Mutating a minibinder against a bacterial extradiol dioxygenase

Target, a bacterial extradiol dioxygenase: MSQSLFLVTLVVDDYDRAKDFYCGALGFDCLQDDVQPDGKRWVVVRPKGSDAAFLLAQAANDRQMAAMGNQTGGRVGFFLKTDDFAGDHESMLAKGVQFLEAPRHESYGTVAVFADPYGNTFDLIEHAAG

Starting binder: SSDDSMAKYFKHREAMQDMMDAFYEAAENGDEEKMKKLKEEAKKKGDAASEGLAEEMQYMMEAMEAQ

All structures and outcomes described here were predicted computationally, and none was tested by experiment.

The K8Y, H12Y, Y59V candidate was predicted to bind worse than the starting design. Originally, binder H12 hydrogen-bonded to and lay against target Y108, binder Y59 rested on target Q98 and L100, and binder K8 only grazed the target. The candidate could not be placed reliably, so the loss of the histidine's bond or of bulk at position 59 was only a possible cause. The starting design remained the current lead.

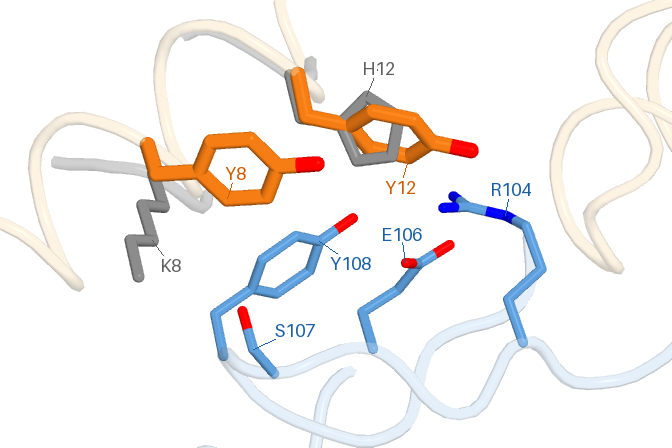
H12Y and K8Y overlaid on the earlier pose, with old side chains in gray, new ones in orange, and target R104, E106, S107 and Y108 in blue. Each close-up shows one of several predicted models, with close polar atoms joined by dashes; the description keeps to bonds found in a majority of the models.

Here is what R13M, Q17I and E56K did to the binder: they lowered its predicted affinity. In the current lead, R13 formed a salt bridge with target D123, Q17 hydrogen-bonded to the backbone of target G74 and V76, and E56 touched target L100. Methionine and isoleucine side chains cannot make those polar bonds, which may explain why no dependable binding mode emerged. The mutations were dropped.

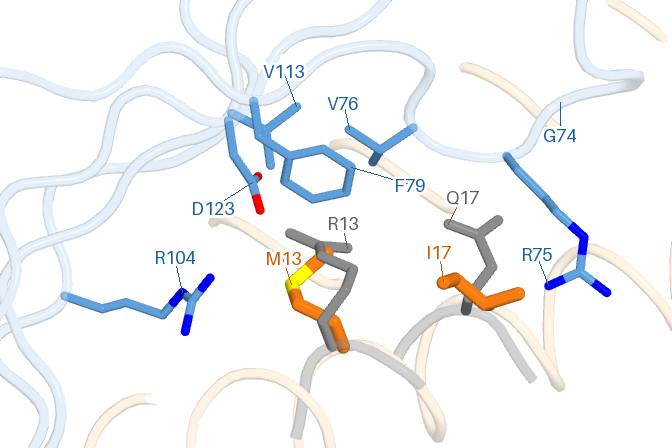
R13M and Q17I near target G74, R75, V76, F79 and D123.

The S2T, H12Q, G52L mutant was expected to bind less avidly than the current lead and was set aside. Binder S2 had made no lasting contact, H12 had engaged target Y108, and binder G52 had just brushed target L100 and E101. The mutant's position was uncertain. Removing the ring beside target Y108 could have hurt, as could crowding a leucine into the space of a glycine.

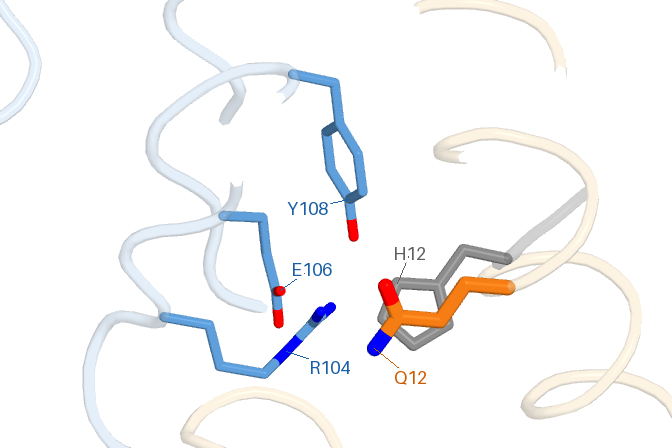
H12Q superimposed on the earlier pose, with target R104, E106 and Y108.

What S5T, Y9L and E56W did, basically, was reduce predicted binding. Binder Y9 had nestled among target F79, Y108, I125 and H127 while hydrogen-bonding to target D123. Leucine has neither its ring nor its hydroxyl, a plausible source of the loss. The binder's other two mutations also altered contact residues, however, and no trustworthy complex showed their effects. The current lead stood.

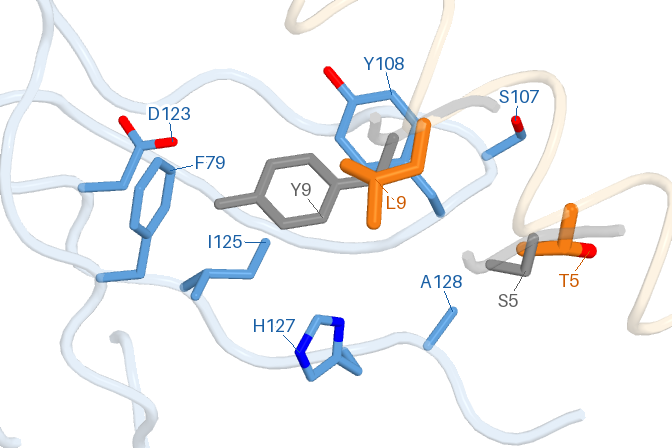
Y9L and S5T overlaid on the earlier pose, near target F79, Y108, D123, I125 and H127.

With Q17D and E56I, the modelled interaction with the target became far more favourable. In the binder's first helix, D17 gave up the glutamine's backbone hydrogen bonds for a salt bridge with target R75. In the third helix, I56 contacted target L100, E101 and V113, whereas the glutamate had reached only L100. Binder K8 also gained a hydrogen bond to target S107 and contact with Y108, although binder E55 now lay near the like charge of target E101. An acid facing arginine and a hydrophobic side chain facing leucine and valine both made chemical sense, but their contributions could not be separated. This candidate became the current lead.

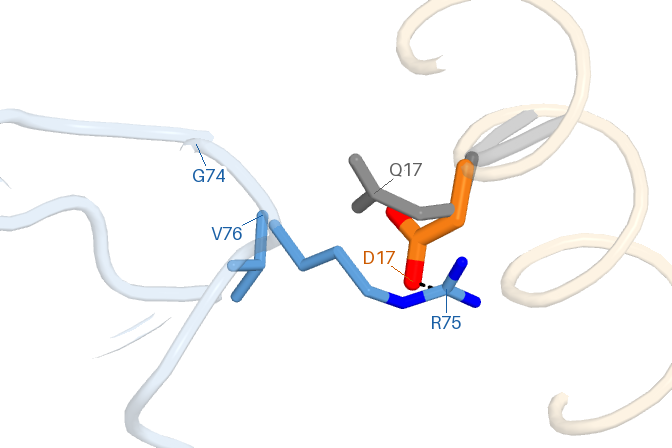
Q17D beside target G74, R75 and V76.

The R13W, A49K candidate was predicted to bind far worse than the current lead and was discarded. Binder R13 had lain across target V76 and F79 and paired with target D123, while binder A49 had scarcely reached target R104 and E106. No clear placement was found. Tryptophan would forfeit the salt bridge, and lysine might add unwelcome positive charge near target R104.

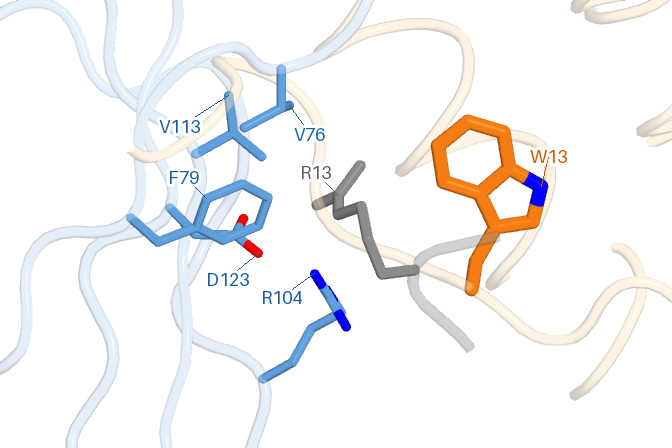
R13W superimposed on the earlier pose, with target V76, F79, R104, V113 and D123.

Together, K8S, Y9W and R13K had this effect: they sharply lowered computed affinity. All three replaced binder residues with polar partners on the target, K8 with S107, and Y9 and R13 with D123. Keeping an aromatic ring at position 9 and a positive charge at 13 was not enough in this combination, perhaps because shape and reach mattered too. The complex was too uncertain to show this, and the candidate was dropped.

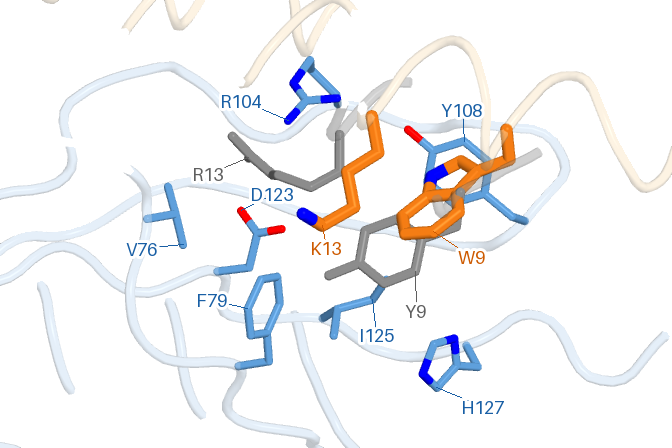
Y9W and R13K overlaid on the earlier pose, near target V76, F79, Y108 and D123.

The R13V, Y24M, I56M mutant was expected to bind much less avidly than the current lead. Valine could not reproduce the salt bridge from binder R13 to target D123. Flexible methionines also replaced the ring resting on target G74 and the branched side chain against target L100 and V113. Without a reliable arrangement, any of these could have been responsible, and none was kept.

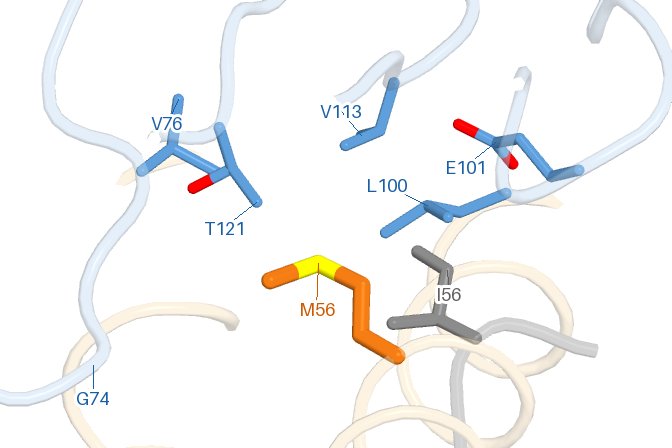
I56M with target L100, E101, V113 and T121.

In essence, I56L and Y59N greatly reduced predicted binding. Binder L56 still met target L100 and V113 but no longer E101. Binder N59 hydrogen-bonded to the backbone of target L100 instead of packing against that residue. Elsewhere, binder D21 lost its salt bridge with target R75, while the like-charge approach of binder E55 to target E101 disappeared. The polar gains apparently did not repay the lost packing and salt bridge, and the current lead was retained.

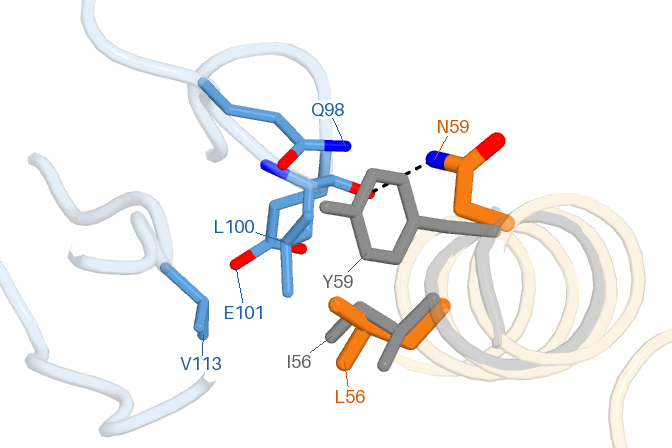
I56L and Y59N beside target Q98, L100, E101 and V113.

In the Y9F, M16S, Y24W candidate, the interaction was predicted to be strongly disfavoured. The mutations removed the hydroxyl that had bonded to target D123, shortened the side chain lying on target R104, and enlarged the ring against target G74. Each was a conceivable cost, but no credible bound structure distinguished them. The candidate was set aside.

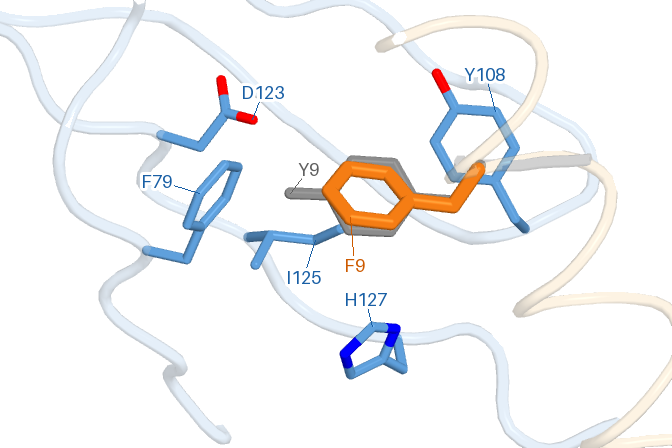
Y9F among target F79, Y108, D123, I125 and H127.

The K8Q, H12L, D17I candidate bound far worse in the predictions and was also dropped. Isoleucine could not keep the salt bridge from binder D17 to target R75, nor leucine the hydrogen bond from binder H12 to target Y108. Binder K8, which had bonded to target S107, was replaced too. Lost polar pairing seemed a reasonable explanation, though the new contacts could not be established.

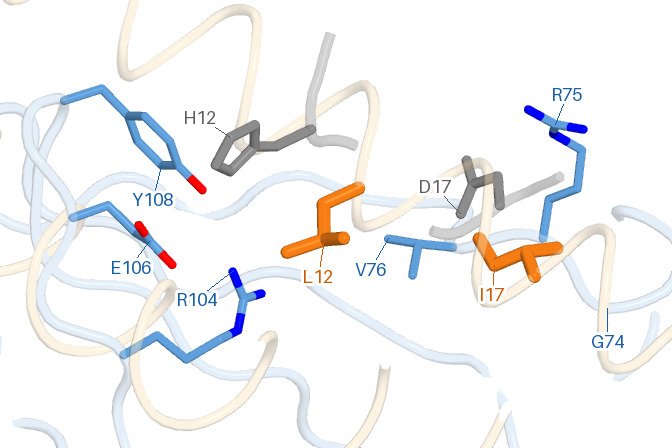
D17I and H12L superimposed on the earlier pose, near target R75, R104, E106 and Y108.

Here is what K11R and E55Q did: they raised predicted affinity. Binder Q55 kept the glutamate's contact with target E101 and its hydrogen bond to the backbone of target A102, but no longer set one negative charge beside another. Binder Y9 also gained packing against target D123. Binder position 11 made no consistent contact as either residue, so relief of repulsion was the likelier explanation, although it was not isolated. Both mutations entered the current lead.

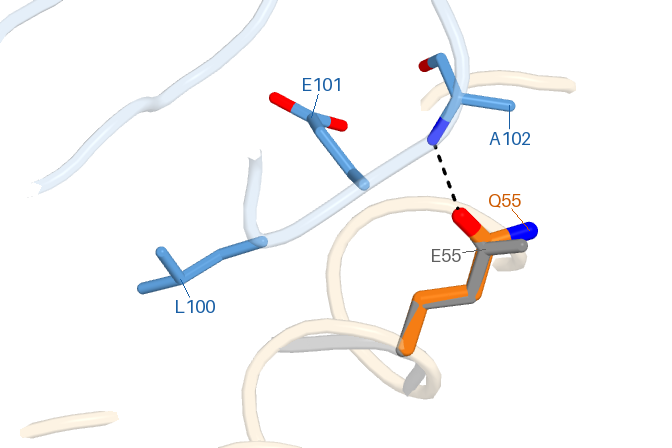
E55Q beside target L100, E101 and A102.

The Y9F, D21T mutant was expected to bind less avidly than the current lead. Binder F9 still lay against target F79, Y108 and I125, but lost contact with D123 and H127, including the hydrogen bond to D123. Binder T21 only skimmed target R75, where the aspartate had formed a salt bridge. Either loss could have accounted for the decline, and neither mutation was kept.

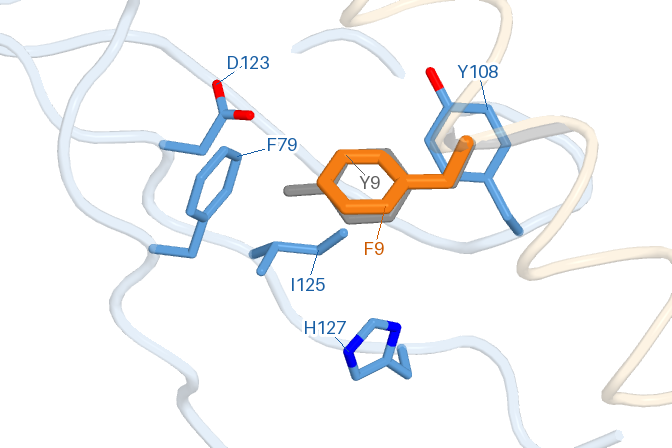
Y9F with target F79, Y108, D123, I125 and H127.

What S5M, H12D and A48L did, overall, was boost modelled binding. Binder M5 reached target S107 as well as Y108, and binder L48 reached target E106 as well as R104. Binder D12 preserved the hydrogen bond and packing with target Y108. It brought a negative charge near target E106, but binder K8 gained a salbridge-forming position beside that same glutamate. The wider packing and this new salt bridge may have outweighed the repulsion. All three mutations were carried forward.

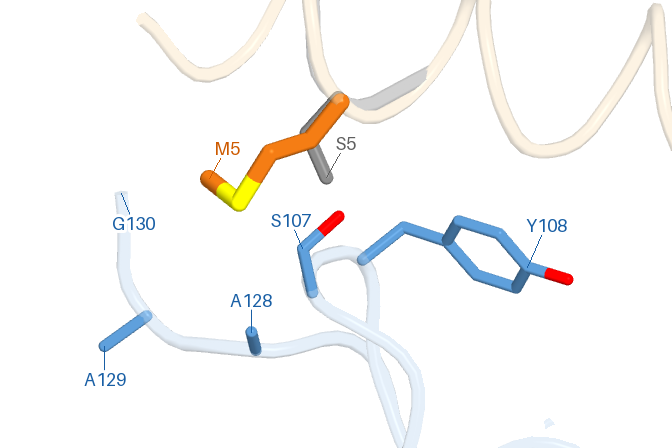
S5M near target S107, Y108, A128, A129 and G130.

With M5L, M60Y and M64I, the computed interaction became far less favourable. Binder M5 had rested on target S107 and Y108, binder M60 had only grazed target L100 and T121, and binder M64 had made no stable contact. A rigid tyrosine might have crowded the interface, but the candidate had no dependable placement and the old contacts did not explain so large a loss. The current lead was unchanged.

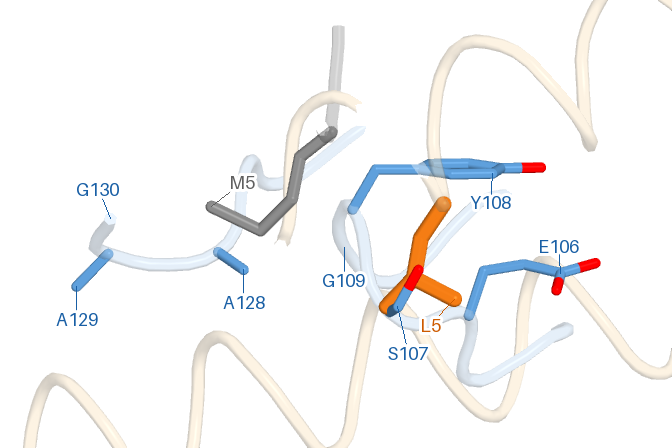
M5L overlaid on the earlier pose, near target E106, S107, Y108 and G109.

The Y9Q, Y24F candidate was predicted to bind far worse and was discarded. Binder Q9 touched target Y108 and I125 and hydrogen-bonded to H127, but lost target F79 and D123. Binder M6 also lost contact with target H127. Since binder F24 still rested on target G74, the change at position 9 looked the more probable cause.

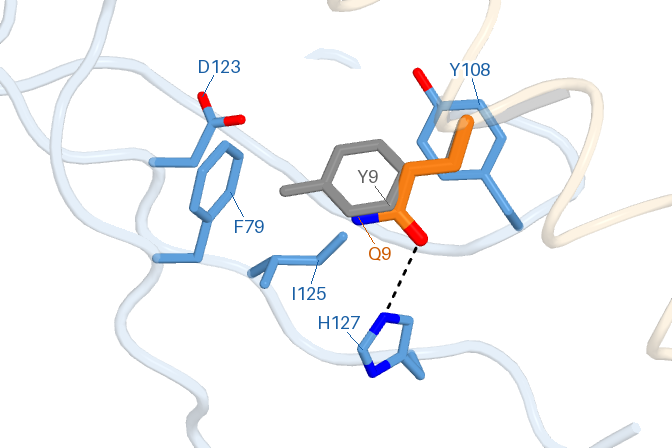
Y9Q among target F79, Y108, D123, I125 and H127.

R13V, L48A and Q58M had this result: they greatly lowered predicted affinity. Binder V13 retained only target F79, losing V76 and the salt bridge with D123. Binder A48 kept target R104 but lost E106, and binder position 58 had no steady partner before or after. The lost contacts seemed to matter more than removing a positive charge from beside target R104. The mutations were dropped.

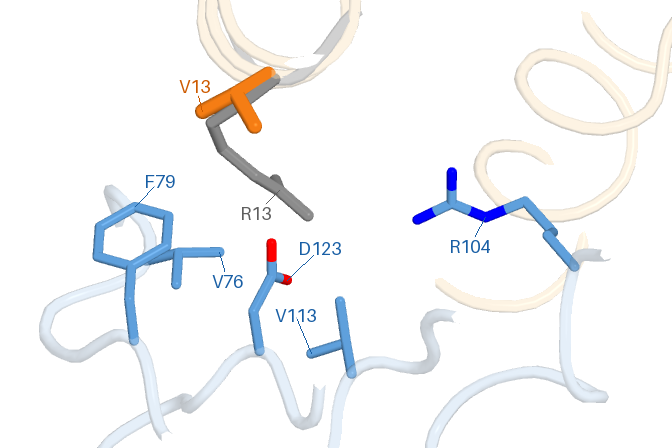
R13V near target V76, F79, R104, V113 and D123.

The M5L, A22M, L53V mutant was expected to bind more avidly than the current lead, and replaced it. Binder L5 met target S107 and Y108 just as methionine had, binder positions 22 and 53 remained without consistent contacts, and the backbone of binder A49 lost a hydrogen bond to target E106. These contacts did not explain the gain, which might have come from packing within the binder. The result suggested that the earlier setback with M5L had depended on M60Y, M64I or both.

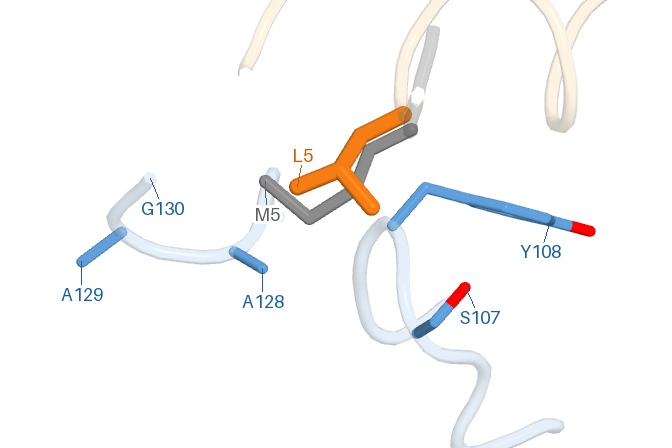
M5L near target S107, Y108, A128, A129 and G130.

That candidate was the best overall, with a confidently modelled interface and far better predicted binding than the start. It carried S5L, K11R, H12D, Q17D, A22M, A48L, L53V, E55Q and E56I.

Final binder: SSDDLMAKYFRDREAMDDMMDMFYEAAENGDEEKMKKLKEEAKKKGDLASEGVAQIMQYMMEAMEAQ

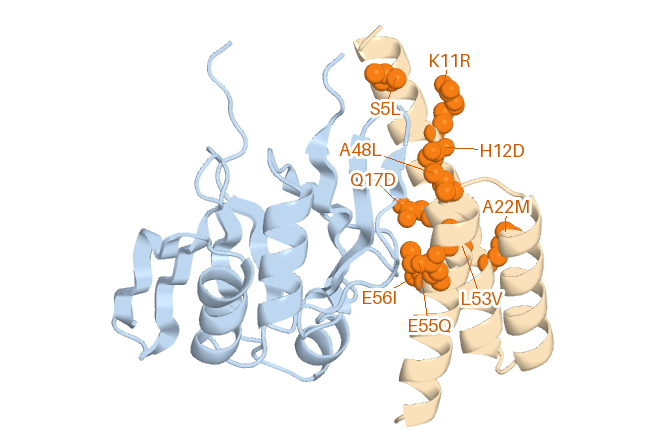
The whole final complex, with the target in pale blue, the binder in pale orange, and side chains that differ from the start as orange spheres.

Because mutations always came in groups, the preferences of single positions remained inferences. Against the target's strands, the predictions favoured tyrosine at binder position 9 and arginine at 13, both combining packing on target F79 with a polar bond to D123. Around target R75 they favoured acids, with binder E14, D17, D18 and D21 all forming salt bridges in the final model. The target loop from E106 to Y108 suited leucine or methionine at binder position 5, lysine at 8 and a hydrogen-bonding aspartate or histidine at 12. On the binder's third helix, the predictions favoured leucine at 48 against target R104 and E106, neutral glutamine at 55 beside target E101, and isoleucine at 56 with tyrosine at 59 over target L100. They disfavoured every candidate that replaced binder Y9 or R13, removed the acid at binder position 17 or 21, or put a smaller side chain at 59.